# Shaping a minibinder against a Helicobacter pylori helicase

The target is a DEAD/DEAH box helicase from Helicobacter pylori, possibly just one domain of the full protein. The binding site is largely helical and hydrophobic: it runs along a helix near the start of the chain and extends over neighboring helices, strands and loops.

Target sequence: MIANYWKRVFLKISISIFQRVIRPCLNTSQFYDPKNIIRWINVEGEHKLEKTSSYNKDQVQKIIELLEQINRALNQRKIRKTIGIITPYNAQKRCLRSEVEKYGFKNFDEIKIDTVDAFQGEEADIIIYSTVKTCGNLSFLIDSKRLNVAISRAKENLIFVGKKSFFENLRSDEKNIFSAILQVCR

The starting design, a 70-residue minibinder with four helices: SERERRIRYLRRALRRIKRFLERFLRRTGEEEELSLIERIDVDELARVFVETMTPEERVLIRLQAIIARQ

The predicted pose of the binder on its target:
């Protein structure tokens, strides 16, 4: 009763302030901004099915563009970072691995691409999360234990890639972790 | 135990967030909010969160703690 009061006060104030701290990224290029610690990069392209899994090539392409921008920014600063690319879908993991291996990024000490479960016990300076789905059932995607593991792997930057409107327009009974993330990312 | 690990994490995360909020509110001169935040007992808040935290709130706390590290 009184204990829940302070929890509500804390959340109300912290959500309000962190919404003010998280600034919009520059709109011109989707480029890397190390001061924007948590970002959501909107990708409108629809996902596709491969047997029992899902993939989204538009998100793969956006992630490649993002990696090129991050690598360039790190090169300009003469520093190296580790990259983790996480997705819940095996088909997307395979697409990401296939495309990323075509590039020789010089400023990444490591690029690890895997599903949420396989990333257990790992960390990366920058985590990129590919949500894949743009419509339909979310139950597998929104497993809160899995997502919390993925988020905890980010040491410096956490970047979500996916269709914002899909997650923003969910009904109240489908409210989920991604809705909360978008509330923080505005 | 797992519960004890969660309490230790929450205590650390909430303390980091609280300090960040205090710095921000002092800088902006928002005295009413600052007074409320300063009165928060982090140890008690961590115990409340362990027992009542929703999955969504857990994500928010983790994200806020990441941002507060800067």

All structures here are predicted, and every binding outcome is computed from them rather than measured. Each mutant is compared with the parent, meaning the best design up to that point. Mutations always refer to the binder.

## The start of helix 4 and its neighbors

What does R58E/L60Y do in the binder's fourth helix?

Result: The pair is predicted to boost binding, and this mutant becomes the parent. Binder position 58 rests against target N148 as either arginine or glutamate. At position 60, leucine touched target A180, whereas tyrosine reaches target I15 and V184 and hydrogen-bonds to Q183. Binder V59 picks up the A180 contact. A larger ring with a polar tip plausibly suits this mixed surface, but the two mutations cannot be credited separately.

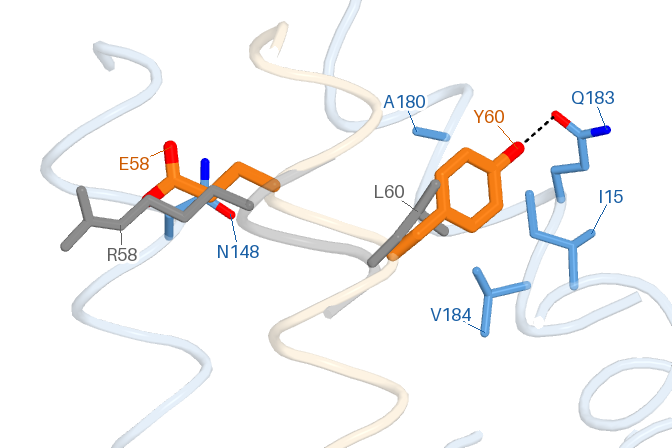
R58E/L60Y beside target I15, N148, A180, Q183 and V184, with old side chains gray, new ones orange and target residues blue. The close-ups each come from a single predicted structure, whose polar contacts are dashed; the description keeps to bonds found in a majority of the models.

How does E58P fare at the same end of the helix?

Result: The modelled interaction gets much weaker, and the parent stays. Binder E58 lay against target N148, but the mutant has no reliable placement on the target. Proline lacks a backbone NH and restricts the chain, so it may distort the first turn of helix 4.

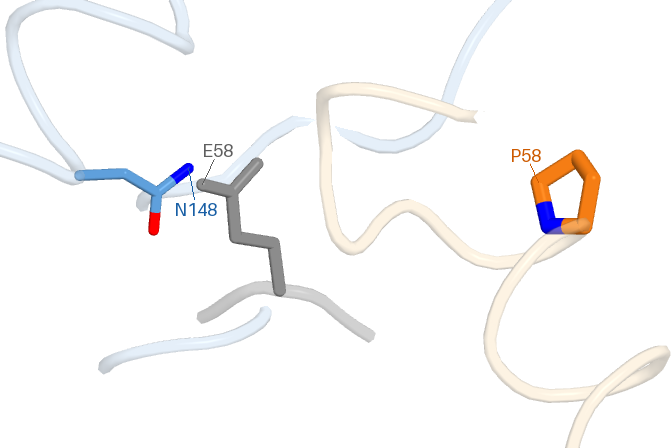
E58P overlaid on the parent's pose, near target N148.

What follows from I37G/E57S, in helices 2 and 4?

Result: The calculation strongly disfavors the pair, and neither mutation is kept. In the parent, binder I37 packs against target I13, while binder E57 forms a salt bridge with target K7 and touches L11. The mutant's binding mode is uncertain. Glycine removes a hydrophobic side chain and tends to loosen helices, and serine has no charge to pair with lysine. Either change could be responsible.

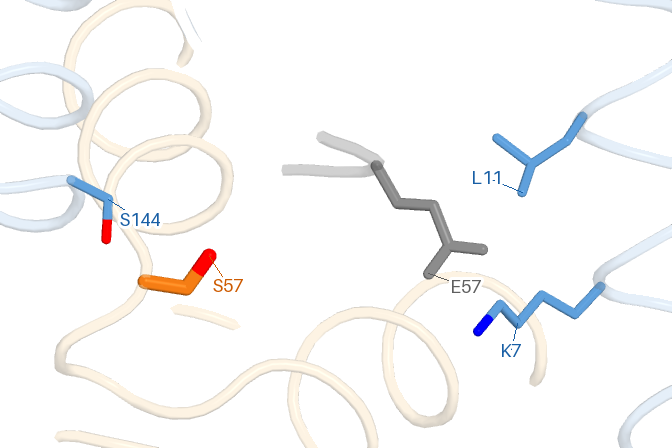
E57S overlaid on the parent's pose, with target K7, L11 and S144.

## The far end of helix 4

What happens with I66R?

Result: It is computed to be unfavorable and is dropped. Binder I66 only grazes target I37, I151, A154 and L158. Arginine contacts A154 and hydrogen-bonds to its backbone, but binder V59 loses target A180 and binder L63 loses target V184. The new bond apparently does not pay for a long, charged side chain in mostly nonpolar surroundings.

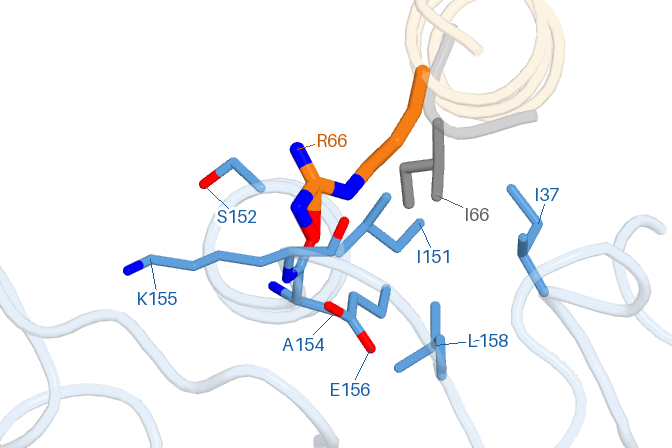
I66R among target I37, I151, S152, A154, K155, E156 and L158.

And I66L, at the same position?

Result: The modelled interaction gets stronger, so L66 joins the parent. Where isoleucine made only marginal contact, leucine settles against target I37, I38 and E156. Binder R62 also shifts from target N148 to S152. The two side chains are the same size, which suggests that shape matters: leucine branches farther from the backbone and is more comfortable in a helix.

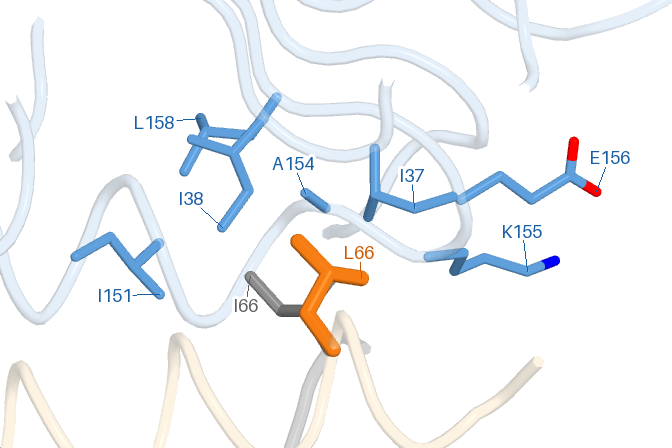
I66L among target I37, I38, I151, A154, K155, E156 and L158.

## Helix 1 and the length of helix 4

What is the effect of L14V/A68G?

Result: These mutations are predicted to diminish binding and are not carried forward. Binder position 14 still touches target F10, and position 68 still just brushes target F18. Binder I61 and L66 even gain contacts, with target L11 and L158 respectively. The contacts therefore do not explain the decline, though both new residues are poorer helix formers than those they replace.

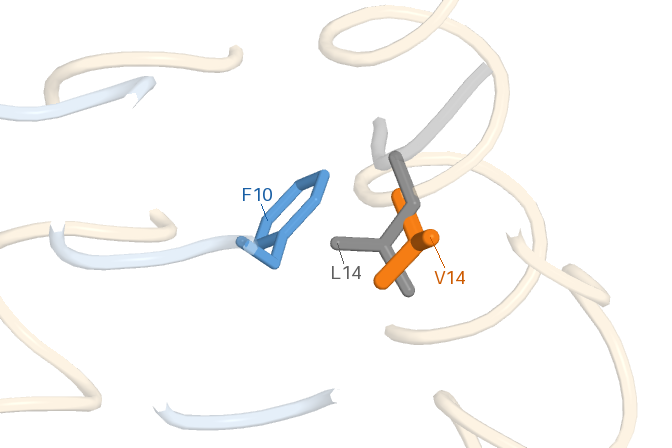
L14V next to target F10.

How does M53D/R62V compare with the parent?

Result: This combination is computed to be highly unfavorable, leaving the parent unchanged. Binder M53, in the loop before helix 4, hardly meets target K7, while binder R62 lies against target I151 and S152. No dependable pose emerges for the mutant. Valine may be too short to replace arginine, or aspartate may disturb the loop; the pair cannot tell us which.

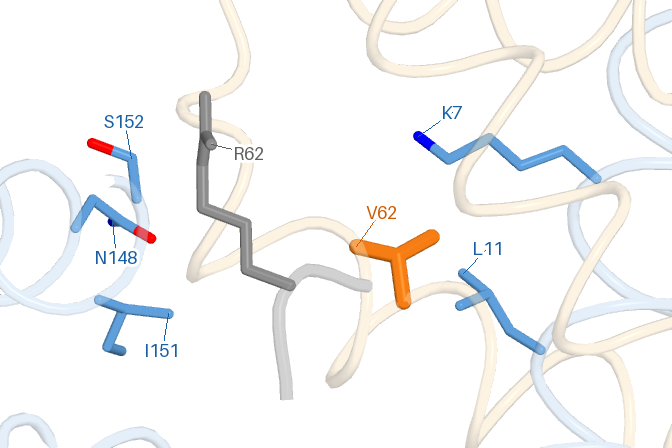
R62V overlaid on the parent's pose, with target K7, L11, N148, I151 and S152.

What about P55I, at the head of helix 4?

Result: Predicted binding falls sharply, so P55 is retained. In the parent it sits against target S144, with a backbone hydrogen bond to target N148. With isoleucine, the binder cannot be placed with confidence. Proline often suits the very start of a helix, and its rigidity may set up this local geometry.

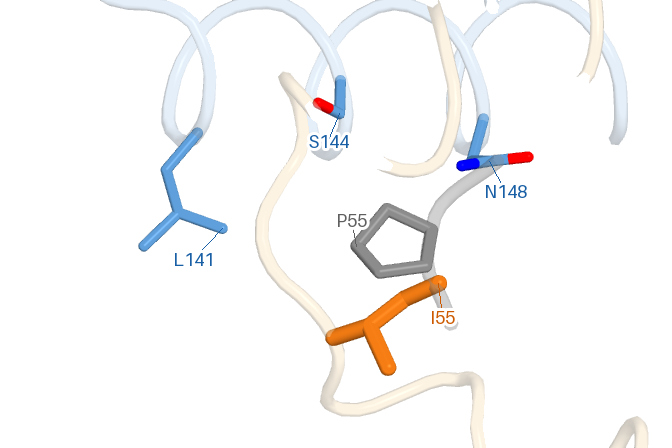
P55I overlaid on the parent's pose, near target L141, S144 and N148.

What does R62Q do in the middle of helix 4?

Result: The calculation favors it, and it enters the parent. Glutamine keeps arginine's packing against target I151 and S152 and adds hydrogen bonds to the N148 side chain and the backbones of N148 and S152. Binder I61 loses contact with target F10. An amide can both donate and accept hydrogen bonds, and this one seems to have the right reach for these polar groups.

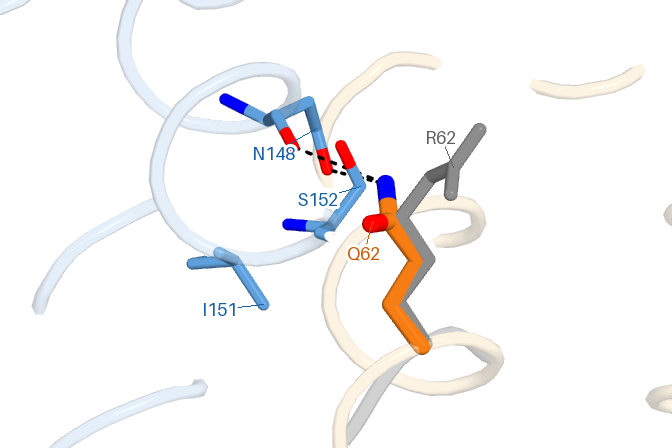
R62Q beside target N148, I151 and S152.

## The hydrophobic face of helix 1

What does L14V do on its own?

Result: Predicted binding is essentially unchanged, and the parent keeps L14. Either side chain packs against target F10, and binder I61 regains its F10 contact in the mutant. This points to A68G as the likelier liability in L14V/A68G, although the parent has since acquired Q62.

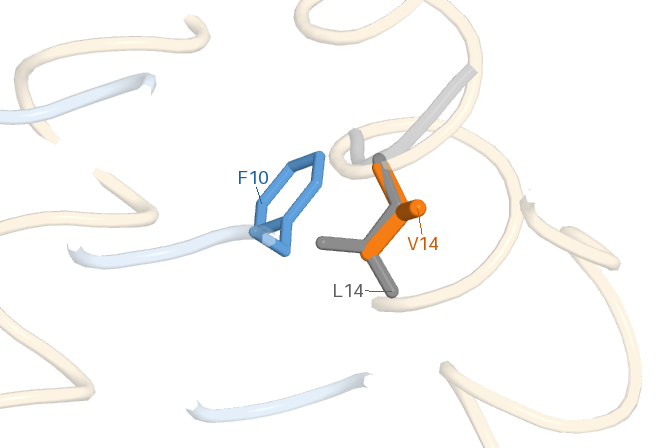
L14V on its own, next to target F10.

How does the interface respond to F24L?

Result: The calculation is indifferent, and F24 stays. Phenylalanine covers target I17, R20 and V21, whereas leucine touches I17 and I22. Binder F20 moves from target F18 and V21 to I22, and binder L21 loses target I17. Meanwhile binder E33 gains a salt bridge with target R20, and binder Y60 reaches target L11. These gains and losses appear to balance.

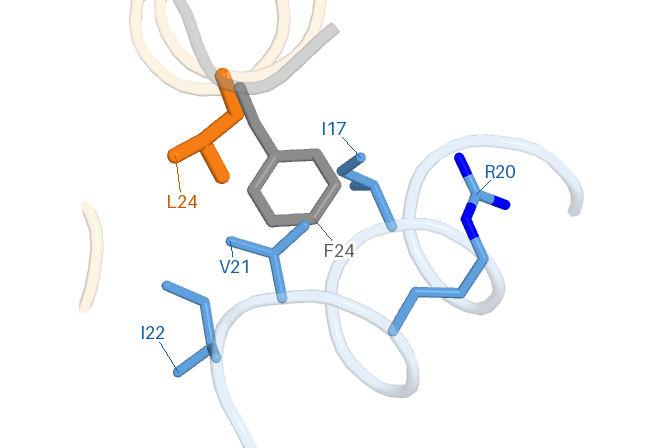
F24L with target I17, R20, V21 and I22.

## Helices 2 and 4

What comes of R39Q/Y60F?

Result: The modelled interaction stays about as strong, and the pair is not adopted. Binder position 39 leans on target W6 either way. Phenylalanine at 60 gives up tyrosine's hydrogen bond to target Q183, but keeps I15 and A180 and packs against Q183 and V184. The ring may matter more than its hydroxyl, unless R39Q masks a cost.

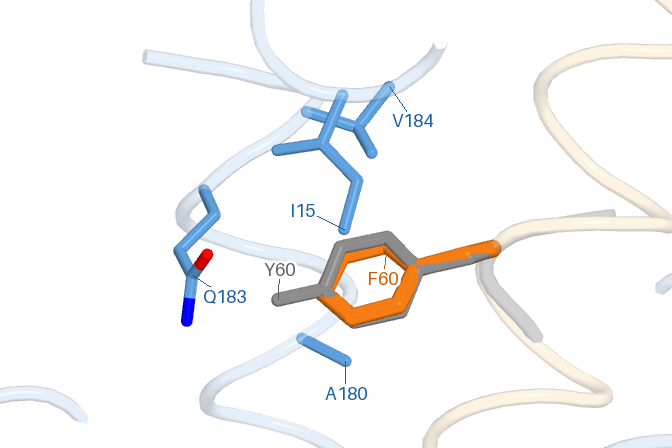
Y60F with target I15, A180, Q183 and V184.

How does E57A/I61L perform?

Result: It is predicted to diminish binding greatly and is set aside. Alanine makes no consistent target contact, forfeiting the salt bridge to K7 and the packing on L11. Binder position 61 remains marginal near target F10. Binder T52 loses its backbone hydrogen bond to target K7, and binder V59 and Y60 lose target A180; a new bond from binder Q70 to the target K155 backbone does not compensate. Both mutants lacking E57 fare badly, which implicates the salt bridge, though neither isolates it.

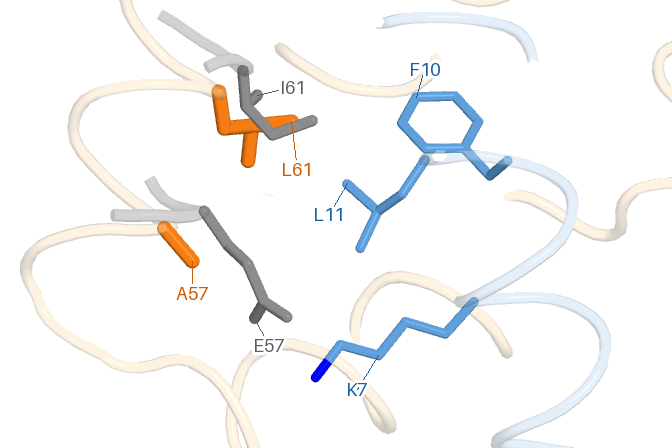
E57A/I61L with target K7, F10 and L11.

## The pocket around binder position 66

What happens with L66F?

Result: The modelled interaction gets weaker, so leucine stays. Phenylalanine retains target I37, I38, A154 and E156 and extends to N157 and L158. Binder Q62 trades packing on target S152 for N148, and binder Q70 bonds to the target K155 backbone. More contact does not guarantee a better fit: the bulky ring may nudge the helix out of its preferred position.

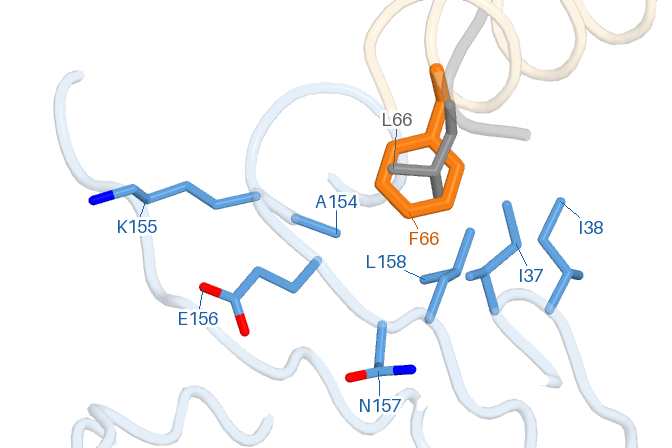
L66F among target I37, I38, A154, K155, E156, N157 and L158.

And L66R?

Result: Arginine is heavily disfavored by the calculation, and the parent stands. It keeps target I38 and A154 and again bonds to the A154 backbone, but loses I37 and E156. Binder Q62 also loses its packing on target S152. As with I66R, the charged side chain seems poorly matched to this pocket.

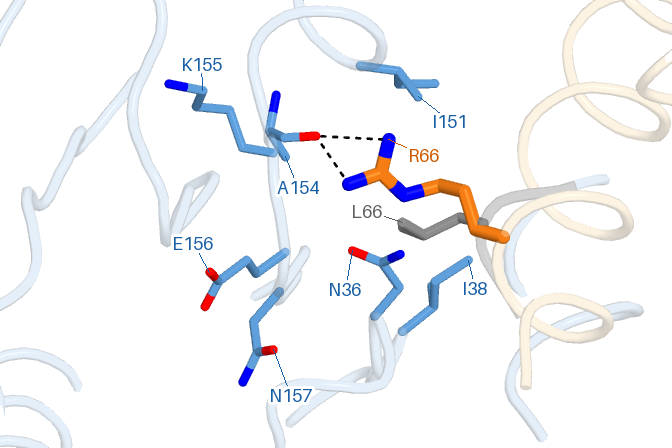
L66R among target N36, I38, I151, A154, K155, E156 and N157.

## The whole interface

The best design carries R58E/L60Y/R62Q/I66L, all in helix 4. It is predicted to bind far better than the starting design, with a confidently modelled interface.

Final sequence: SERERRIRYLRRALRRIKRFLERFLRRTGEEEELSLIERIDVDELARVFVETMTPEEEVYIQLQALIARQ

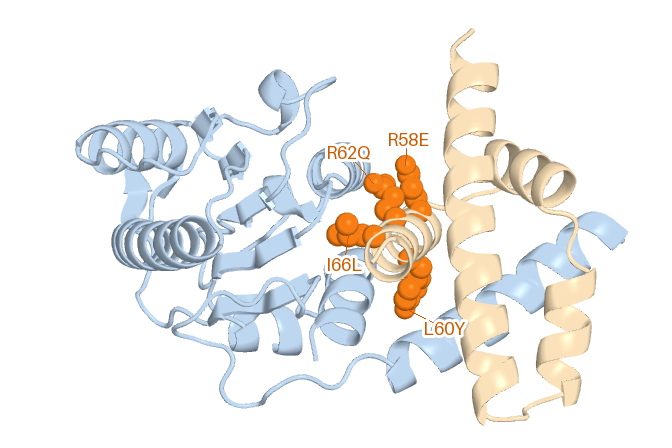
The final complex, with the target pale blue, the binder pale orange and side chains that differ from the start as orange spheres.

## What the target wants from a binder

The predictions favor broad hydrophobic coverage of target W6, F10, I13, I17 and F18, supplied by the binder's first three helices and their loops. Within that surface, valine is tolerated at binder position 14 and leucine at 24. Binder L63 and I67 continue the nonpolar packing around target I38, though neither is varied here.

Along binder helix 4, the calculations favor proline at 55, glutamine at 62 to hydrogen-bond with target N148 and S152, and leucine at 66 against target I37 and I38. Paired mutations also support, less firmly, glutamate at 57 opposite target K7 and an aromatic ring at 60 near target I15 and Q183.

They argue against proline at binder position 58, isoleucine at 55, and arginine or phenylalanine at 66. Glycine at 37 or 68, aspartate at 53 and valine at 62 are suspect, but each is seen only alongside another mutation.